Shaping a nanobody against a ParB N-terminal domain

The surface this nanobody covers is made of two helical stretches and a short loop, where a small hydrophobic patch lies among acidic side chains. It belongs to a ParB N-terminal domain-containing protein from Rhodospirillales. All structures and binding outcomes here come from computation, and none has been measured.

Target: MKTIDIAIEEIYVPVKSKKNADDARVEAAAEGYIETGKIIPVRVRHDGKRYVLVNGVNRLAALKALGEETITAFLVRAVQH

Starting nanobody: QVQLVESGGGLVQTGDSLRLSCAASGRTFSDYNMGWFRQAPGKERELVAAITSSGGITYYADFAKGRFTISRDNAKNMLYLRMSSLKPEDTAVYYCAAWDRGRFRLGPENFDYWGQGTQVTVSS

The two are predicted to dock like this:
Amino acid sequence: MKTIDIAIEEIYVPVKSKKNADDARVEAAAEGYIETGKIIPVRVRHDGKRYVLVNGVNRLAALKALGEETITAFLVRAVQH
Amino acid sequence: QVQLVESGGGLVQTGDSLRLSCAASGRTFSDYNMGWFRQAPGKERELVAAITSSGGITYYADFAKGRFTISRDNAKNMLYLRMSSLKPEDTAVYYCAAWDRGRFRLGPENFDYWGQGTQVTVSS
Repeated sequence: MKTIDIAIEEIYVPVKSKKNADDARVEAAAEGYIETGKIIPVRVRHDGKRYVLVNGVNRLAALKALGEETITAFLVRAVQH
Repeated sequence: QVQLVESGGGLVQTGDSLRLSCAASGRTFSDYNMGWFRQAPGKERELVAAITSSGGITYYADFAKGRFTISRDNAKNMLYLRMSSLKPEDTAVYYCAAWDRGRFRLGPENFDYWGQGTQVTVSS
């Protein structure tokens, strides 16, 4: 599956996803990234205006807290609409 | 530019706890990522722990996990290292270090400002 690099500021995080954020998981994702330089790509969709986060709120929060400007993502498609 | 002054080092026994402090002066402390490094005689300087400018993310070297806690107080311009269950292997000069705001990076070459160091000696 191909990945793309997206500016973190271009990713909208839905309110429901923000409620699922967990500080301990954010810290763990950050530690893994610091040690390996790698992170499991988040999943985003594009709604015609912007990228919308589908999965990976803790990983996104980790990279943002670490001062990263971009994040690697899988672009998922809306096939049921 | 920022100036860093460490304190709290000393001679302690195996099993003791010790709290190191680092007072920062100069430019705004809250703009800097911070870390503690240590250097034993004949060895290279090694990271102990690091903390982001906001305090939101901490990182520990394997030998420090479970025994050491890094923290910061941005209102007081202070960085701390609480060390517990100290071992003779922890004997070293401990340095407070800072680098400009940006990507969180752990190599000593990324730290722009260093304190003079404080000696910690752990006897058997």

Numbering runs sequentially along each chain, without an antibody scheme. The binder's CDR2 rests I57 on the target's A30, A65 and L66, lays Y59 across E31, I34 and E35, and hydrogen-bonds to E27 through T58. From CDR3, F104 and L106 meet the target's I34, F104 also grips L66, and R103 pairs with E68. In the framework, K65 pairs with the target's E31, while D62 sits near the like-charged E35. Each variant is compared with its parent, the best design up to that point.

The I57F/R103W variant is predicted to lose affinity. The binder's I57 fills a spot against the target's A30, A65 and L66, and R103 forms a salt bridge with E68. The rings add bulk and remove a positive charge, and either effect could hurt. No reliable pose emerges, so the new contacts are unknown and the starting design stays.

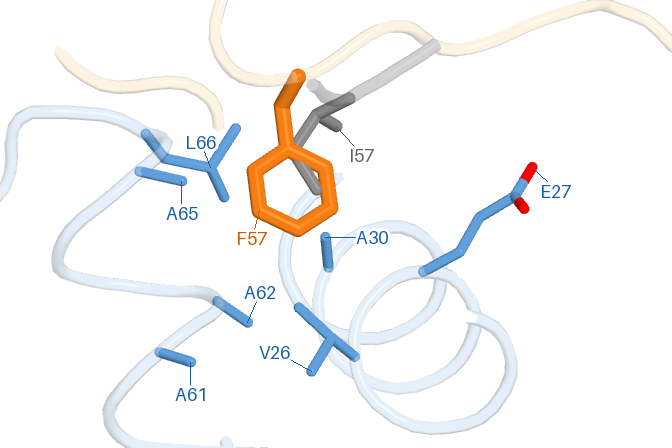
I57F near the target's A30, A65 and L66, with the old side chain gray, the new one orange and target residues blue. Only one of the repeated predictions is pictured each time, with dashes for its possible hydrogen bonds; the discussion ignores those that don't recur across predictions.

In terms of predicted binding, I57L with G102S is a step backward from the parent. Leucine keeps isoleucine's size but moves its branch, while serine replaces a glycine that only grazes the target's L66 and G67. The pose is uncertain, and either a poorer fit or a stiffer loop could be responsible.

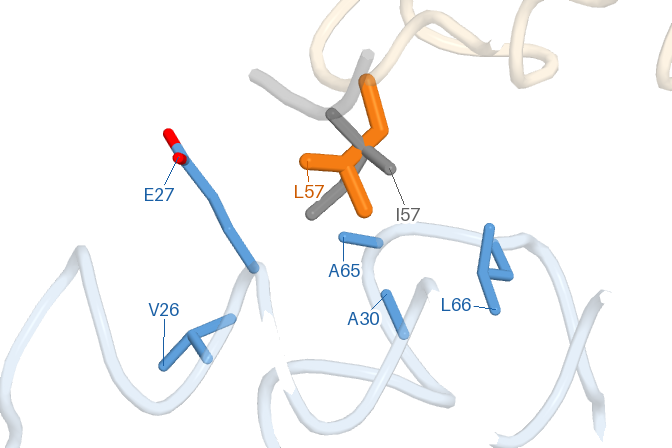
I57L beside the target's A30, A65 and L66.

It would seem that G102Y with F104W leaves predicted affinity lower. The binder's F104 lies against the target's I34 and L66 and makes a backbone hydrogen bond with L66. Two bulkier residues may crowd that arrangement, though the model cannot place the variant with confidence.

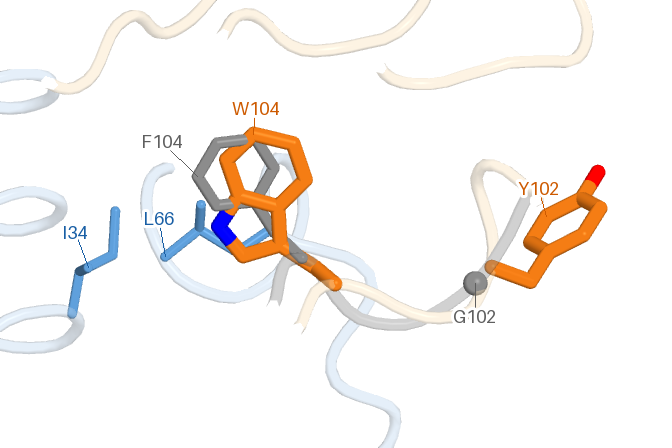
F104W and G102Y laid onto the parent's pose, by the target's I34 and L66.

The T52I/G56L variant keeps about the same predicted affinity. The binder's I52 presses on the target's A65, which threonine only brushed, and L56 lightly touches E27 and A65. But I57 loses its own contact with A65, so packing seems to be traded rather than added. The parent stays.

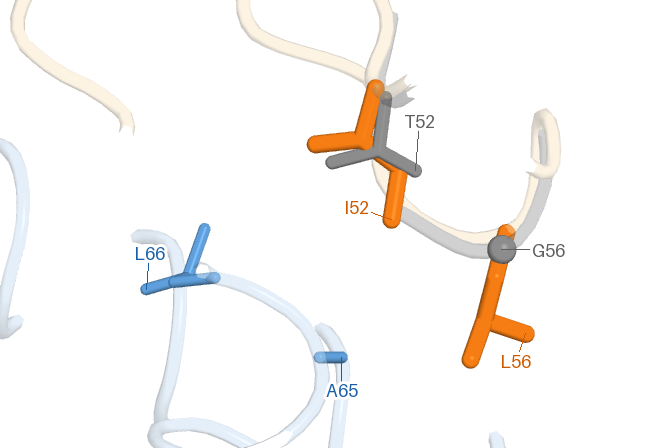
T52I and G56L near the target's A65 and L66.

For modelled binding, R103F with L106Y is a setback. Phenylalanine cannot replace the salt bridge to the target's E68, and tyrosine brings a larger, more polar group to where leucine meets I34. Without a dependable pose, both remain possible causes.

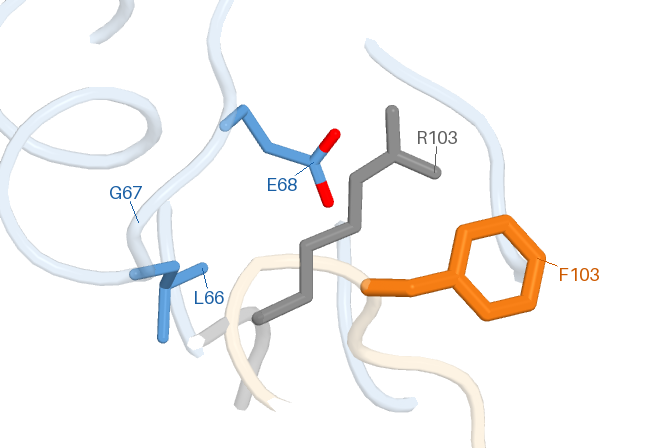
R103F beside the target's L66, G67 and E68.

Y59N with L106F appears to lower predicted affinity. Asparagine is probably too small to cover the target's E31, I34 and E35 as tyrosine does, and phenylalanine reshapes a neighboring contact with I34. The resulting pose is unresolved.

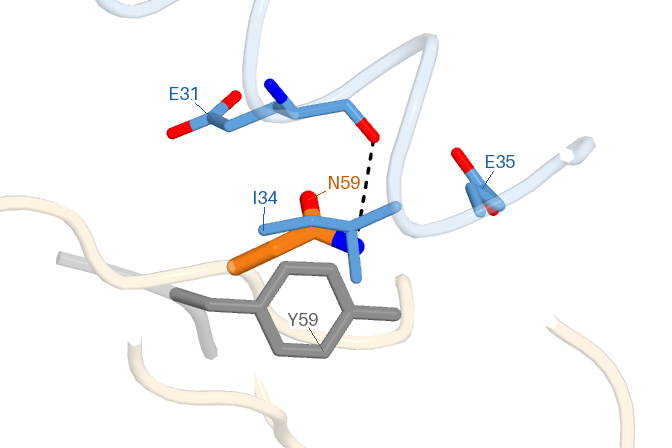
Y59N with the target's E31, I34 and E35.

The S54T/G56R variant is predicted to gain affinity. Where glycine only skimmed the target's E27, arginine reaches D23 and forms a salt bridge. Binder position 54 has no lasting contact before or after, so R56 is the likelier contributor, although it is not tested alone. This becomes the parent, in which I57 also rests on E27 and T58 no longer holds it steadily.

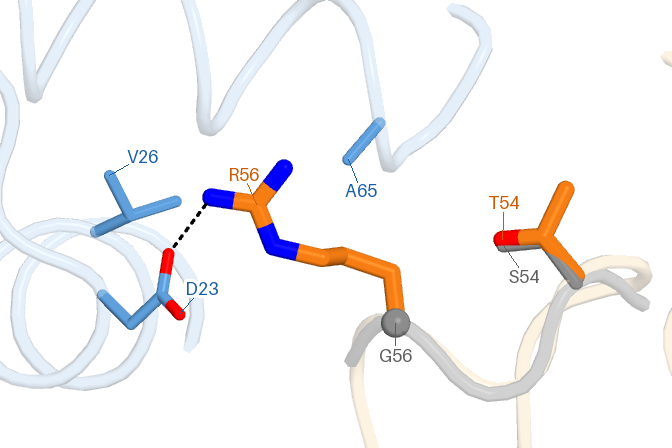
G56R and S54T with the target's D23, V26 and A65.

In predicted binding, R103D, F104W and L106F together are a long step backward. Aspartate puts a negative charge where arginine paired with the target's E68, and both CDR3 side chains on I34 grow. Repulsion and crowding are plausible, but there is no trustworthy pose to confirm them.

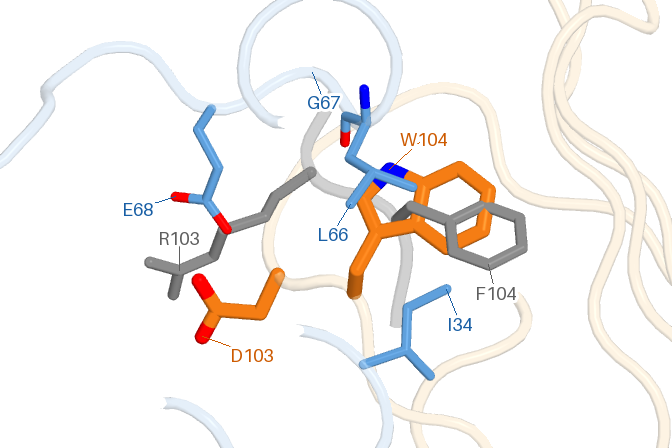
F104W and R103D laid onto the parent's pose, near the target's I34, L66 and E68.

It would seem that R56L, T58A and L106I leave predicted affinity about where it was. The binder's L56 gives up the D23 salt bridge and just brushes A65, position 58 still has no steady contact, and I106 stays on the target's I34. Meanwhile the binder's R105 picks up a salt bridge with E68, perhaps offsetting the loss. None of these changes is kept.

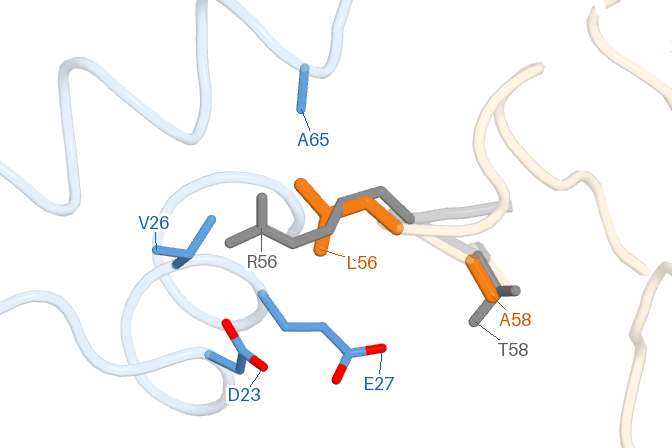
R56L and T58A near the target's D23, E27 and A65.

The R56D/I57V variant loses affinity in the prediction. Aspartate could repel the target's D23, arginine's former partner, and valine offers less surface to E27, A30, A65 and L66. The pose is too uncertain to separate these effects.

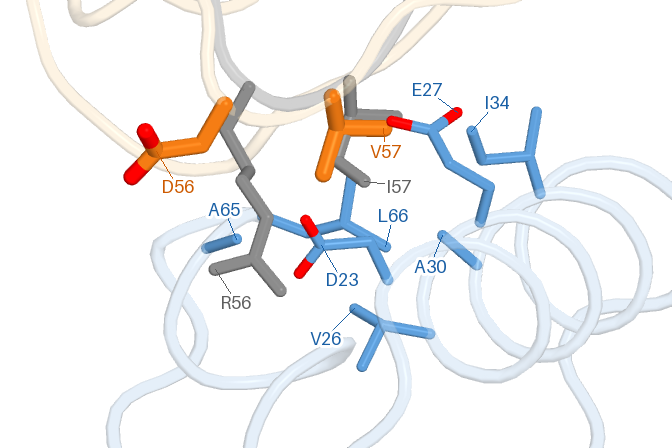
I57V and R56D facing the target's D23, E27, A30 and L66.

As modelled, Y59L with R103P falls far behind the parent. Leucine lacks the broad ring that covers the target's E31, I34 and E35. Proline removes the charge that pairs with E68 and constrains the backbone next to the binder's F104. No convincing pose remains.

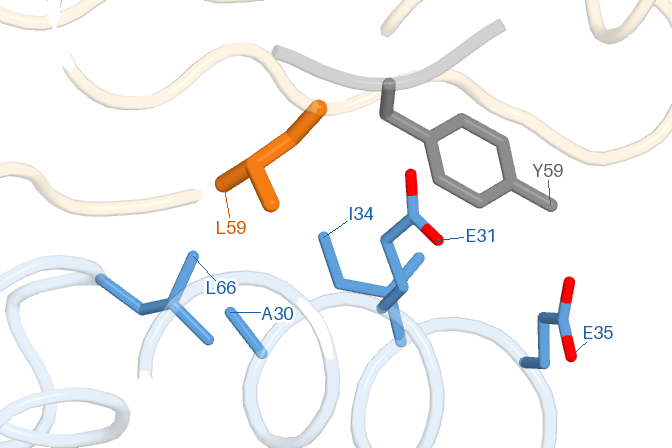
Y59L beside the target's E31, I34 and E35.

R56L with I57Y seems to leave predicted affinity much lower, with no settled pose. Leucine at binder position 56 was tolerated in other company, so suspicion falls on tyrosine, which may not fit against the target's A30, A65 and L66. The lost D23 salt bridge could contribute too.

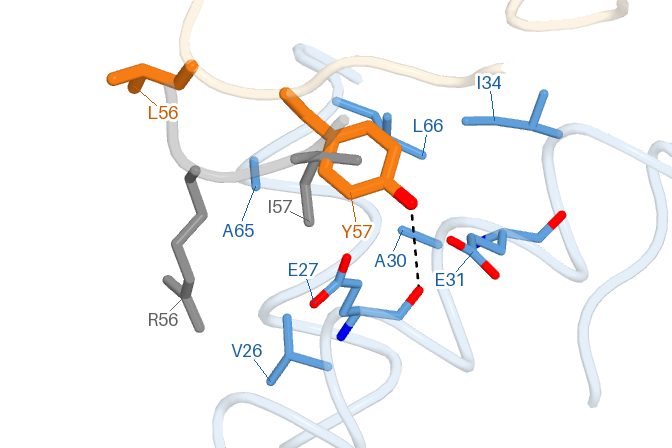
I57Y and R56L near the target's E27, A30, A65 and L66.

The Y59E/R103G/F104V variant is expected to lose a great deal of affinity. It points an acid toward the target's E31 and E35, drops arginine's bridge to E68 and shrinks the side chain covering I34 and L66. Any of these might explain why no clear pose is found.

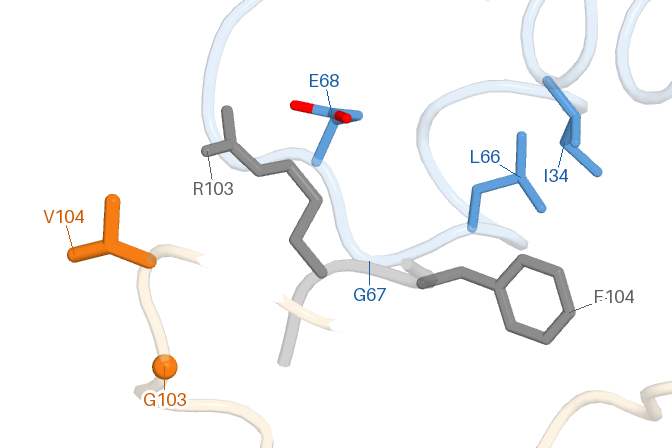
F104V and R103G laid onto the parent's pose, by the target's I34, L66 and E68.

In computed binding, T52I with R103H is a large step down, and the pose is unreliable. T52I appeared earlier in a neutral variant, which points toward histidine. Shorter than arginine and mostly uncharged at neutral pH, it is probably a poor partner for the target's E68.

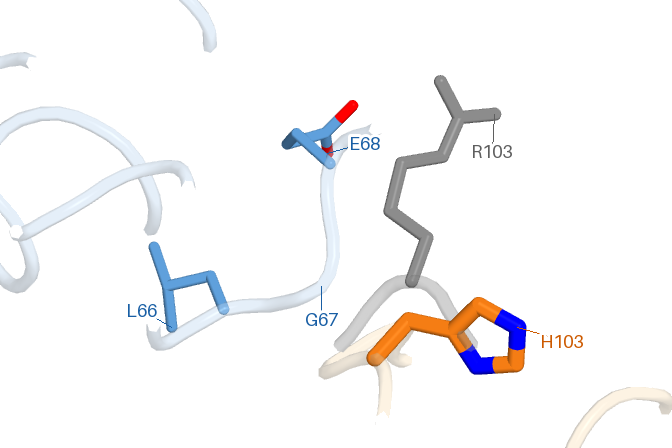
R103H next to the target's L66, G67 and E68.

It appears that R56K, Y59W and G102A leave predicted affinity far lower. Lysine keeps the charge facing the target's D23 with less reach, tryptophan enlarges the ring on E31, I34 and E35, and alanine adds a methyl group near L66 and G67. With the pose in doubt, the contacts cannot explain the drop.

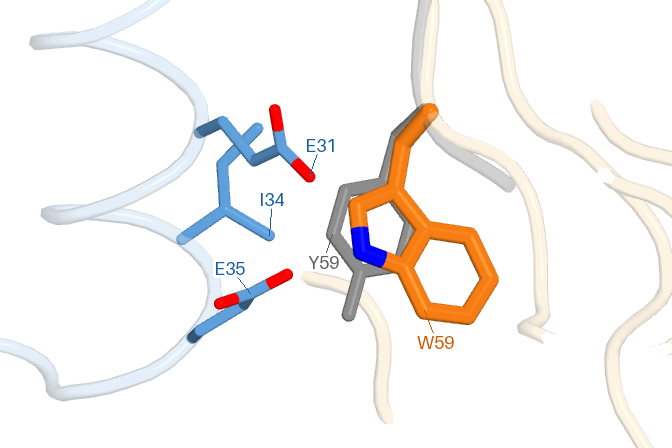
Y59W against the target's E31, I34 and E35.

The G102K/L106I variant gains predicted affinity. Lysine turns a glancing contact with the target's L66 and G67 into a salt bridge with E69, and I106 keeps leucine's hold on I34. The binder's R105 again pairs with E68, as in the other variant carrying L106I, hinting that isoleucine helps position the loop. Added charge pairing plausibly explains the gain, and both changes pass into the new parent.

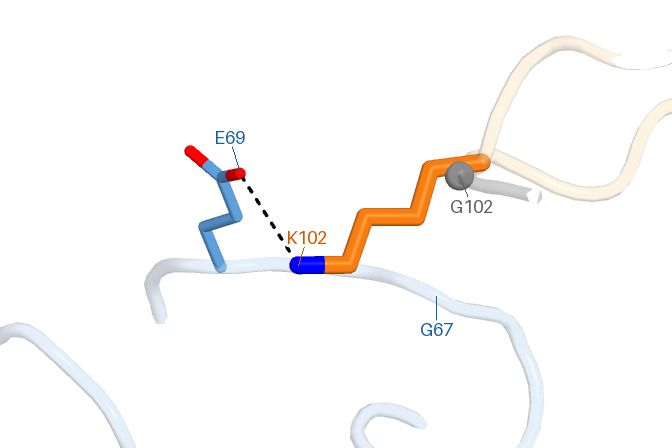
G102K with the target's G67 and E69.

For predicted binding, F104Y with R105A is a severe step backward. Tyrosine adds a hydroxyl to the ring lying on the target's hydrophobic I34 and L66, and alanine removes the newly formed bridge to E68. Either might unseat CDR3, and the model gives no firm pose.

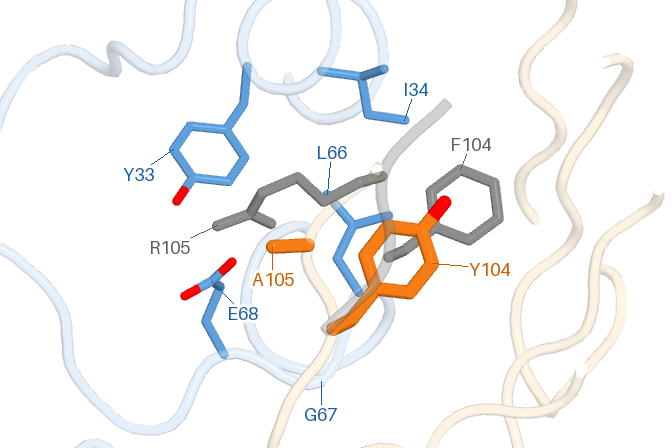
F104Y and R105A near the target's Y33, I34, L66 and E68.

It would seem that W99S, D100T and N110Y leave predicted affinity much higher. None of these CDR3 positions steadily touches the target before or after, and the binder's K102 even loses its bridge to E69, so the contacts do not explain the gain. A better loop shape, or one less negative charge near an acidic target, may help. All three changes are kept.

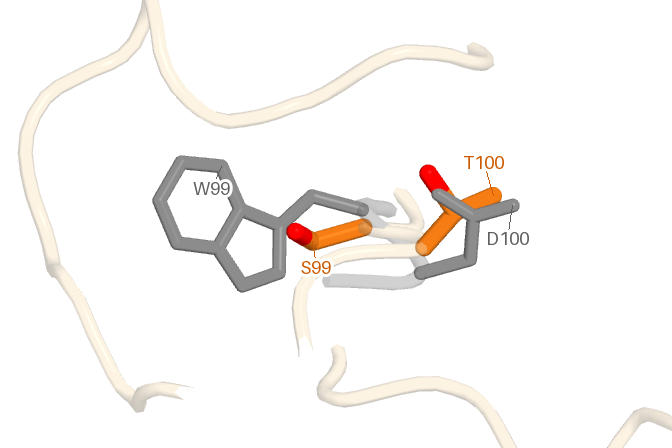
W99S and D100T, with no target residue close enough to be drawn.

That last variant is the best overall, with a confidently modelled interface and far stronger predicted binding than the start. It carries S54T, G56R, W99S, D100T, G102K, L106I and N110Y.

Final nanobody: QVQLVESGGGLVQTGDSLRLSCAASGRTFSDYNMGWFRQAPGKERELVAAITSTGRITYYADFAKGRFTISRDNAKNMLYLRMSSLKPEDTAVYYCAASTRKRFRIGPEYFDYWGQGTQVTVSS

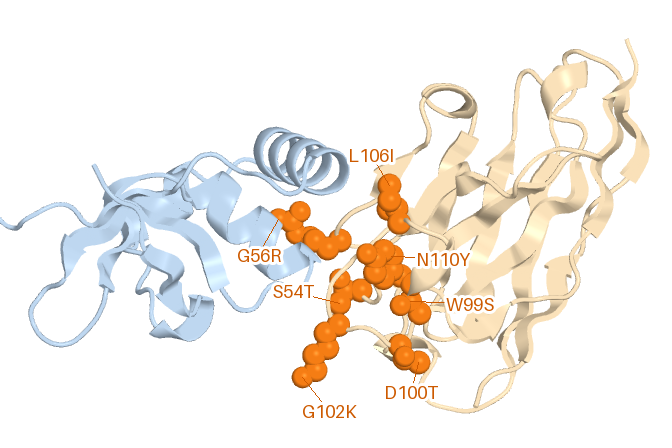
The final complex, with the target pale blue, the binder pale orange and side chains that differ from the start as orange spheres.

The predictions favor a closely fitted cover over the target's A30, I34, A65 and L66. On the binder, that means isoleucine at 57, phenylalanine at 104 with its backbone hydrogen bond to L66, and isoleucine or leucine at 106. Tyrosine suits 59, where it spans E31, I34 and E35 and, in the final model, hydrogen-bonds to E35.

Around that core, the predictions favor positive side chains facing the target's acids: the binder's R103 and R105 at E68, K65 at E31 and, less essentially, R56 at D23. A bridge to E69 appears dispensable. CDR3 positions away from the interface also deserve attention, with S99, T100 and Y110 favored as a set.

What the predictions discourage is placing acids at binder positions 56, 59 or 103, putting aromatic rings at 57 or 106, or replacing Y59, R103 or F104, even with a close relative. Those changes always come in combinations, so each warning is an inference about where this surface leaves little room to vary.